# Mutations in a minibinder against a bacterial isochorismatase family protein

The binder covers a surface of this bacterial isochorismatase family protein made up of a β-strand, the helices beside it and nearby loops. The starting design, an 83-residue minibinder, pairs its second strand with the target strand and lays its second helix against a target helix. What is described here as an effect on binding is a prediction, since structures and outcomes alike are computed rather than measured.

Target sequence: MSRTALLVIDVQNDYFPQGKMALFGAEQALKHINRLEADFIKNAQPIIYIQHSAKQAQATFFEEGTEGAELHAGLQINQDPIIIEKHYPNSFFETNLKQVLDQLKVERLVISGMMTHMCVDATSRAAAELD

Starting binder: QTFEEVLREAQEALAAAARRFRRRNPRRPPPEGPRFRNLDRILIVFFAGQPPYDDDDDDVEEYVELVDRLMDRLIDAVLREVF

This is the structural model for those sequences.
């Protein structure tokens, strides 16, 4: 069985009700992500959480240091999680994500998270180019 | 049934639901649905995508329920494919 990693992109408080950029369907997406998390944990396969932080002083959402930028408490994060901080839509850009995937000997990715046409789309394109 | 067949059926069902929603709601888009892609070693599953809708609408609820069922089926297929 080849090693598969689950990427969970930008599941953070500002995308949920009462956040600064609440999305339609965020809680539904979390429910589905929880199903993926449970099975990856059961099968001892790695889960990698991507946390976006905006560094500009007047960030609309995910402002560094705020509760809005924190990962959502509904995630099934274990005691020793792999969390990678990013500042751009592409999760590979200026991060150690590729190095982490290489060290874990990951051969396949399941990419999930938020928002479909932004960070998830950019990360998927970058992953295809690196493969 | 293969993963590719499940993926194609889910995408077709989502497209049909979007067309139904647009016919009934010509002045607003449907909620953005999930995107599913199989790029050899990369499987793309589900995403939330839009600002809040007025959620008292039966058409929005119908669309969301269909998307939820399609996501359940797709996640089952993804988990079988990788495990």
């Amino acid at each position: 069985m080849s090693r598969t990693a689950l990427l969970v992109i930008d599941v953070q408080n500002d995308y949920f009700p009462q956040g600064k950029m609440a999305l339609f369907g965020a809680e539904q997406a979390l429910k589905h992500i929880n199903r993926l998390e449970a099975d990856f944990i059961k099968n001892a396969q790695p889960i990698i959480y991507i946390q976006h932080s905006a560094k500009q002083a007047q960030a609309t959402f995910f402002e560094e240091g705020t509760e809005g930028a924190e990962l959502h408490a509904g995630l099934q994060i274990n005691q020793d999680p792999i969390i990678i901080e990013k500042h751009y839509p592409n999760s590979f850009f200026e991060t150690n994500l590729k190095q982490v995937l290489d060290q874990l000997k990951v051969e396949r990715l399941v990419i999930s998270g938020m928002m479909t046409h932004m960070c998830v789309d950019a990360t998927s394109r970058a992953a295809a180019e690196l493969d | 049934q293969t993963f590719e067949e499940v993926l194609r059926e889910a995408q077709e069902a989502l497209a049909a639901a979007a067309r139904r929603f647009r016919r009934r709601n010509p002045r607003r888009p449907p909620p953005e649905g999930p995107r599913f892609r199989n790029l050899d070693r990369i499987l793309i599953v589900f995403f939330a995508g839009q600002p809040p809708y007025d959620d008292d609408d039966d058409d929005v609820e119908e669309y969301v329920e269909l998307v939820d069922r399609l996501m359940d089926r797709l996640i089952d297929a993804v988990l079988r494919e990788v495990f």

All mutations are in the binder. Each variant is made from and compared with the baseline, the best design so far, and its mutations are carried forward only if it improves on that design.

## P31L + F47E + D68E + L79F

Predicted affinity falls with these mutations. Binder F47 packs against target S112, G113 and T116, whereas glutamate only grazes that strand end. Binder L31 loses the proline's contact with target F24, E68 gives up the salt bridge to target K31, and F79 no longer packs on target L36. Trading an aromatic ring for a charge is a plausible cost, but no mutation is isolated.

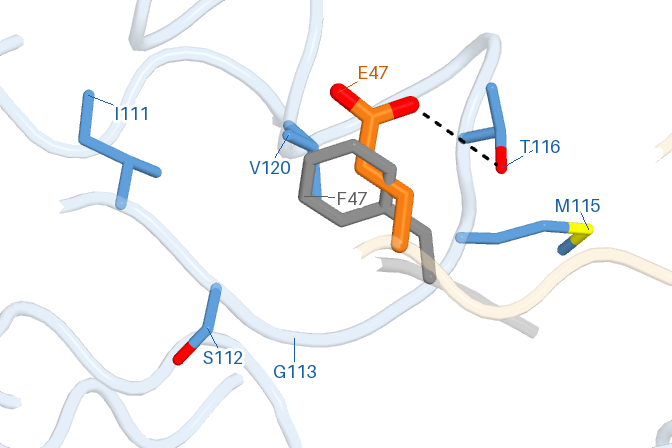
F47E near target S112, G113 and T116, with the old side chain gray, the new one orange and target residues blue. Throughout, dashed lines are the polar contacts of just the one model drawn; the discussion ignores those that don't recur across predictions.

## P31E + Q50I + D76E + F83A

This variant is expected to be a weaker binder. Alanine cannot replace the terminal phenylalanine's packing on target D39, F40, N43 and Q45. The binder also loses its salt bridge from position 76 to target R35, and both its packing (position 31) and backbone hydrogen bond (position 50) to target F24. These losses may add up.

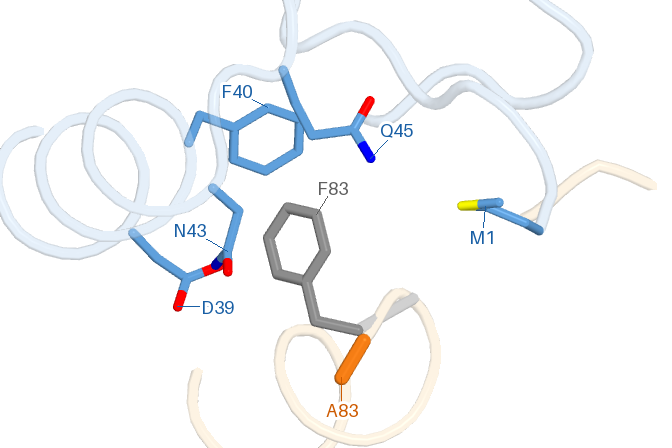
F83A beside target D39, F40, N43 and Q45.

## F83N

Predicted binding is essentially unchanged. In place of the ring's packing, asparagine forms hydrogen bonds with target D39 and N43. This largely polar patch appears to accept either kind of contact.

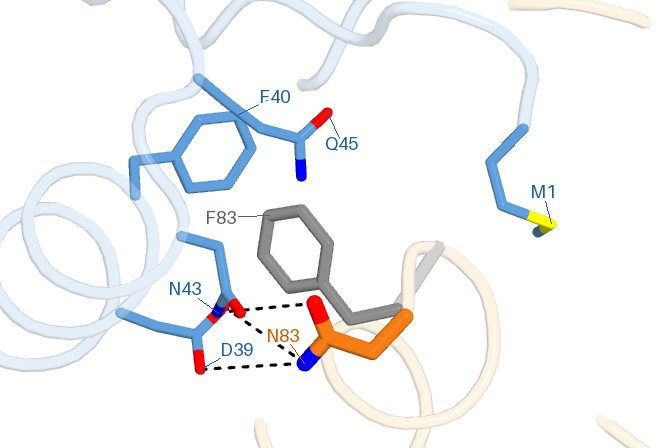
F83N beside target D39, F40 and N43.

## R35E + F46G

The pair leaves predicted affinity about level. Reversing the charge at binder position 35 removes a salt bridge to target D121 but preserves packing on target T116. Glycine loses the phenylalanine's contact with target A29, while the backbone at binder positions 46 and 47 gains hydrogen bonding to target T116, which may compensate.

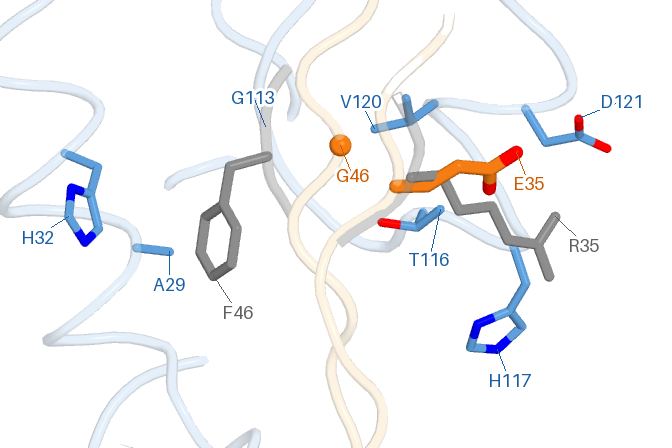
F46G and R35E with target A29, T116 and D121.

## A48V + D72E

Predicted binding holds steady. Valine packs on target T116, where alanine touches target G25 and M114. Binder E72 keeps a backbone hydrogen bond with target R35 but loses the salt bridge, and binder D68 loses its own to target K31. Neither charge pair seems essential here.

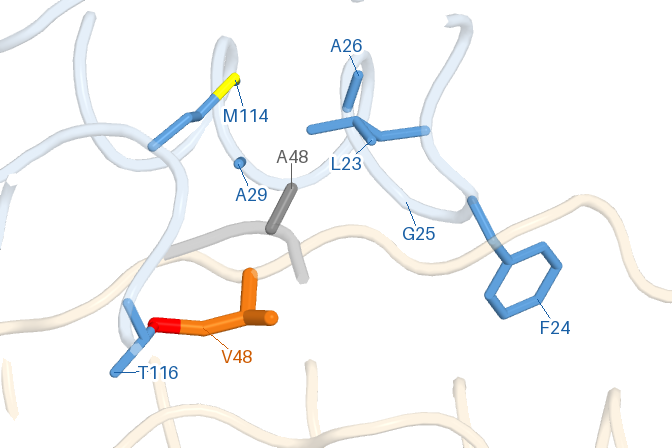
A48V among target G25, M114 and T116.

## F46W + F47W + V60L + E81Q

These mutations make little difference to predicted affinity. Binder W46 extends its packing from target A29 to H32, S112 and G113, while W47 moves onto target F24, which binder L60 also covers. Binder Q81 loses the backbone hydrogen bond to target R108, and some contacts along the paired strands disappear. Larger rings seem to rearrange the interface without net benefit.

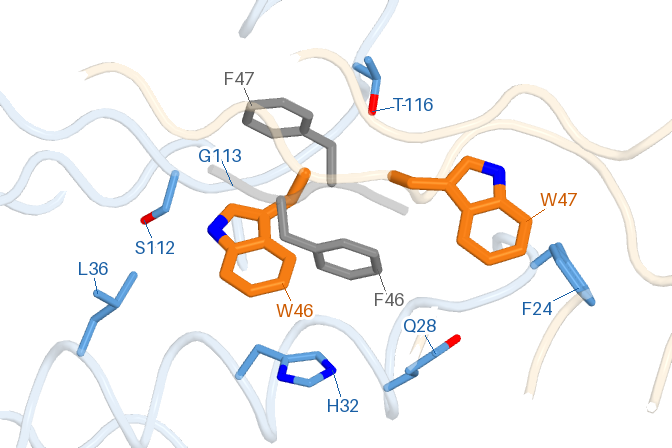
F46W and F47W with target F24, H32, S112 and G113.

## R41D

The charge reversal is roughly neutral for predicted binding. Binder position 41 loses its backbone hydrogen bond with target L109, and the aspartate sits near the like charge of target D131. Both changes look unfavorable, so the contacts do not explain the tolerance.

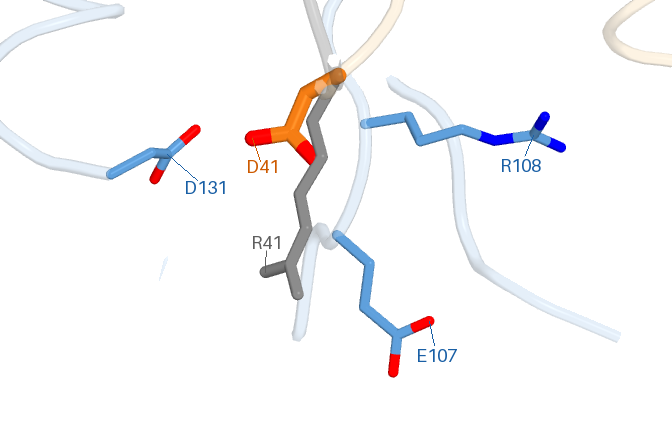
R41D near target E107, R108 and D131.

## L43F

Predicted affinity stays much the same. Like leucine, phenylalanine packs on target V110 and maintains backbone hydrogen bonds with target L109 and I111. Strand pairing uses main-chain atoms, which may be why extra bulk matters little.

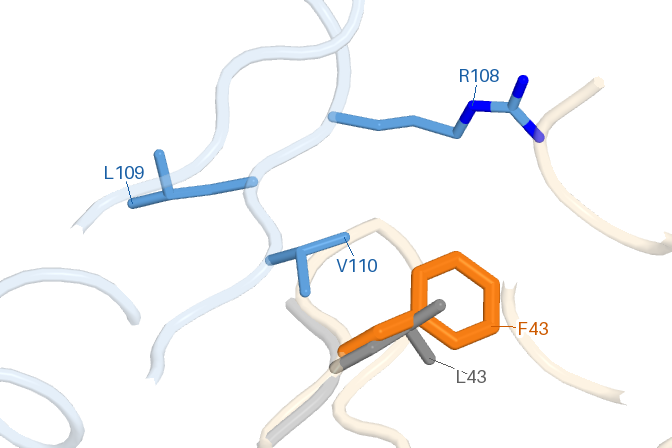
L43F alongside target L109 and V110.

## E32Q + L43V

This variant is expected to bind about as well as the baseline. Binder Q32 retains the hydrogen bond to target H117 and adds packing there. Binder V43 no longer packs on target V110 but still pairs with the target strand, again suggesting that the backbone matters most at this position.

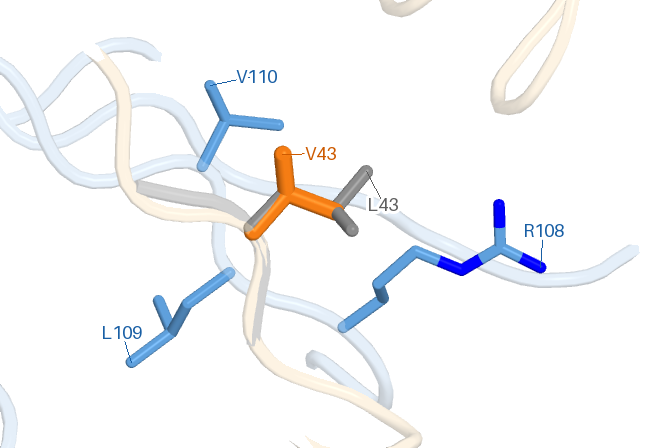
L43V alongside target L109 and V110.

## L43I + D56V

Predicted affinity rises, and the variant becomes the baseline. Isoleucine keeps the backbone bonds to target L109 and I111 but loses packing on target V110. Binder D56 has no stable target contact, and valine only brushes target F24. The contacts offer little explanation. Isoleucine's preference for strands could help, although the similarly β-branched valine brings no gain alongside E32Q; removing a charge from the binder's acidic loop is another possibility.

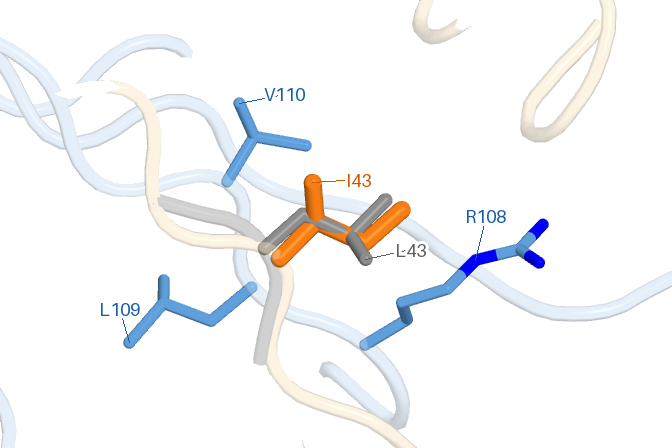
L43I next to target R108, L109 and V110.

## Q50R

Predicted binding is comparable to that of the new baseline, so the mutation is not kept. Arginine makes the same backbone hydrogen bond to target F24 as glutamine, with no added side-chain contact.

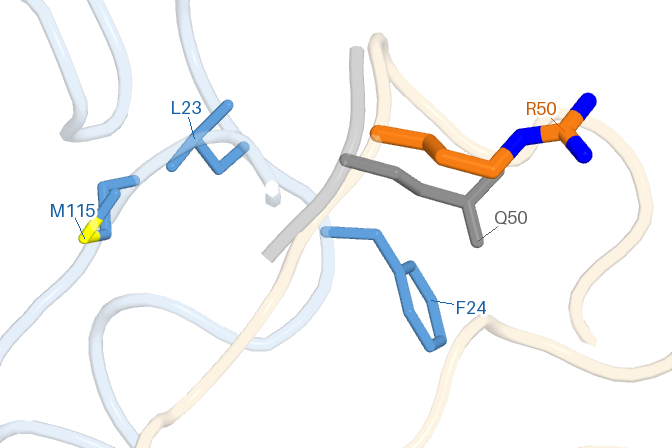
Q50R near target L23, F24 and M115.

## R41D + I42V + P52N + V78I

Predicted binding is stronger, and all of these mutations enter the baseline. Binder D41 loses packing on target E107 but here keeps the backbone bond to target L109. The smaller binder V42 holds target I111 and A127 while releasing A128. Binder I78 still packs on target V110, and N52, like proline, is only just in reach of target A22.

The new contacts arise elsewhere, including binder F46 on target T116 and binder P51 on target M21, suggesting a slight resettling of the interface. No single mutation can be credited, and R41D alone is neutral in the starting design.

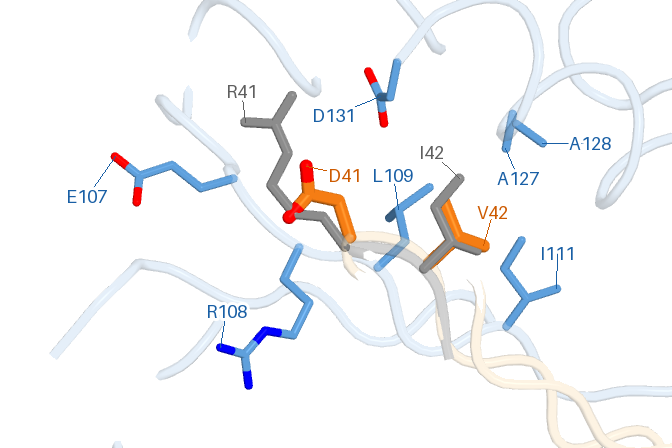
I42V and R41D with target E107, L109, I111, A127 and A128.

## D41R + V42I + F47V + Q50D

The result is expected to be a weaker binder. In this baseline, binder F47 packs against target A29, H32, I33 and S112 and forms a backbone bond with target G113; valine retains only the A29 contact. Binder D50 keeps its backbone bond to target F24, but hydrogen bonds from the binder helix to target Q28 disappear. The reversions add a salt bridge from binder R41 to target D131 and packing of I42 on target A128, evidently without offsetting the losses.

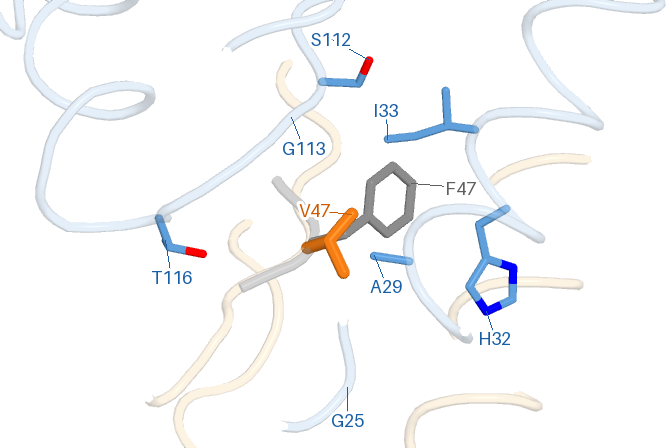
F47V among target A29, H32, I33 and S112.

## G33E

Predicted affinity rises with this single mutation, which joins the baseline. Neither glycine nor glutamate makes a lasting target contact, so the effect is presumably indirect, perhaps through a less flexible loop. Neighboring binder E32 now packs on target F24, and binder V45 and F47 gain backbone hydrogen bonds to target S112 and M115, respectively. Other contacts fade, including that of binder V56 with target F24.

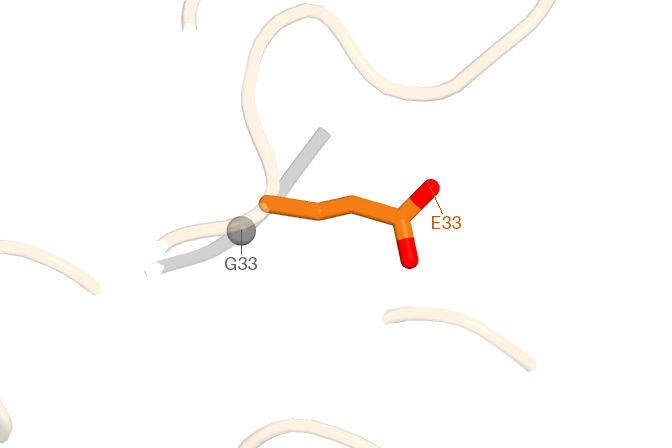
G33E, with no target residue close enough to be drawn.

## V45N + F46I + F47R + P51N

Predicted affinity falls sharply. Arginine abandons the phenylalanine's site at target A29, H32 and I33, along with its backbone bonds. Binder N45 hydrogen-bonds to target D121 and S124 instead of pairing with target I111. Binder I46 packs only on target S112, losing I111, M115 and V120, and N51 loses the proline's packing on target M21 and L23. Polar side chains probably suit these largely nonpolar sites poorly.

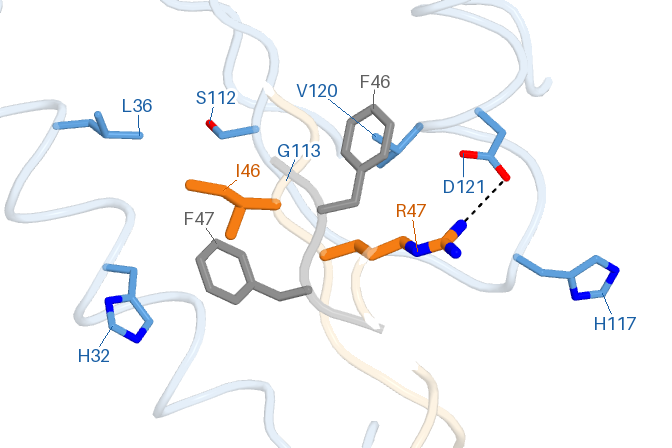
F47R and F46I with target H32, S112, G113 and V120.

## F47V + A48S + N52V + F83D

Predicted binding is much weaker. Binder V47 leaves the site at target A29, H32 and I33 for T116. Binder S48 loses alanine's packing on target M115, and V52 loses the backbone bond that asparagine now makes with target A22. Binder D83 hydrogen-bonds to target N43 but brings a like charge near target D39. Loss of the ring at position 47 again accompanies a decline, though never in isolation.

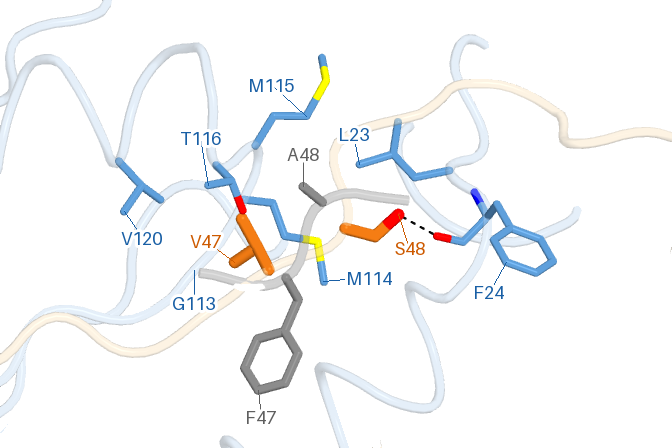
F47V and A48S near target G113, M114, M115 and T116.

## F83N

In the current baseline, this mutation again leaves predicted affinity about the same and is not adopted. Hydrogen bonds to target D39 and N43 replace aromatic packing, and binder V82 picks up contact with target F40.

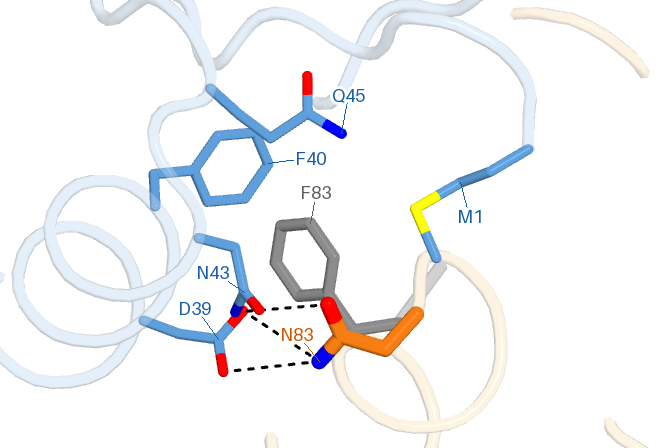
F83N facing target D39, F40 and N43.

## F46E

Predicted binding hardly changes. Glutamate keeps contact with target M115 but loses the ring's packing on target I111, S112 and V120, and binder I44 loses contact with target S124. These losses do not explain the outcome, although it agrees with the tolerance of glycine and tryptophan here in earlier variants.

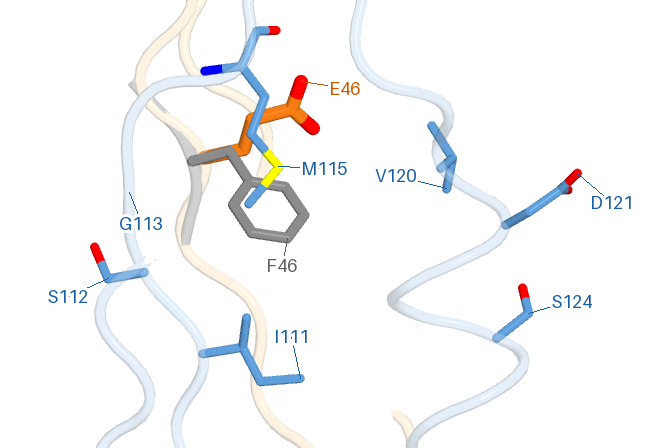
F46E among target I111, S112, M115 and V120.

## I44G + I75W + D76Y + E81D

This variant is expected to be a far weaker binder. It cannot be placed reliably on the target, so its contacts are unknown. In the baseline, binder I44 packs on target S124, I75 packs on target R35 and L36, D76 forms a salt bridge with target R35, and E81 grazes target R108. Glycine may destabilize the strand, while the large aromatic residues may crowd the helix interface.

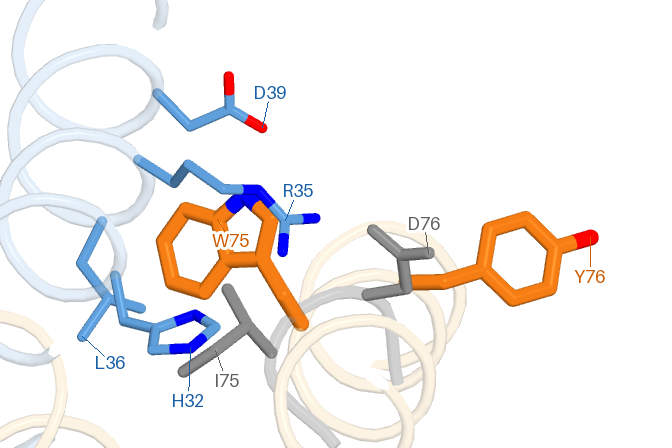
I75W and D76Y near target R35 and L36, with the variant laid onto the earlier design's pose.

## The final design

The best design overall carries G33E + R41D + I42V + L43I + P52N + D56V + V78I. Its predicted binding is far stronger than that of the starting design, and its interface is modelled with confidence.

Final binder: QTFEEVLREAQEALAAAARRFRRRNPRRPPPEEPRFRNLDDVIIVFFAGQPNYDDVDDDVEEYVELVDRLMDRLIDAILREVF

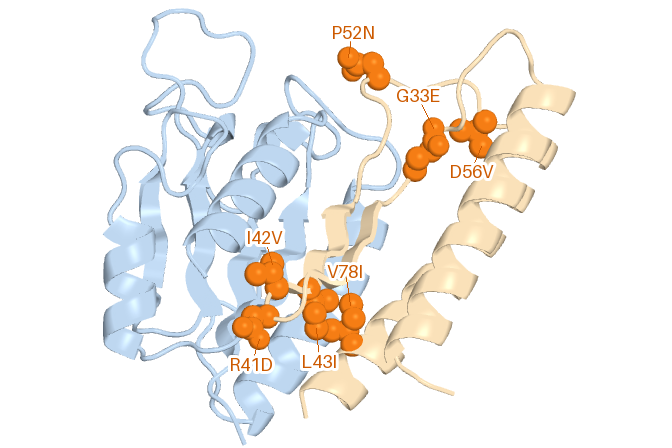
The final complex, with the target pale blue, the binder pale orange and side chains that differ from the start as orange spheres.

## What the predictions favor

The predictions favor a binder strand, positions 41 to 47, whose backbone pairs with target L109, I111, G113 and M115. Nonpolar side chains suit positions 42 to 45, with latitude in size at 43. Position 47 appears to need an aromatic ring, which in the final design rests on target A29, H32 and I33. Every variant with a smaller or charged residue there is predicted to be weaker, although each carries other mutations. Position 46 is far more permissive.

The favored designs also cover target M21, L23 and F24, using binder P51, Y53, V60 and V64. On the binder helix, hydrophobic residues at 71, 75, 78 and 79 meet target H32, L36 and V110, while acidic residues at 68, 72 and 76 engage target Q28, H32 and R35. Position 83 accepts a ring or a neutral amide. Away from direct contact, glutamate is preferred to glycine at 33.

The combinations to avoid are those that make positions 45, 47 and 51 polar together, strip several peripheral contacts at once, or pair glycine at 44 with bulky aromatics at 75 and 76.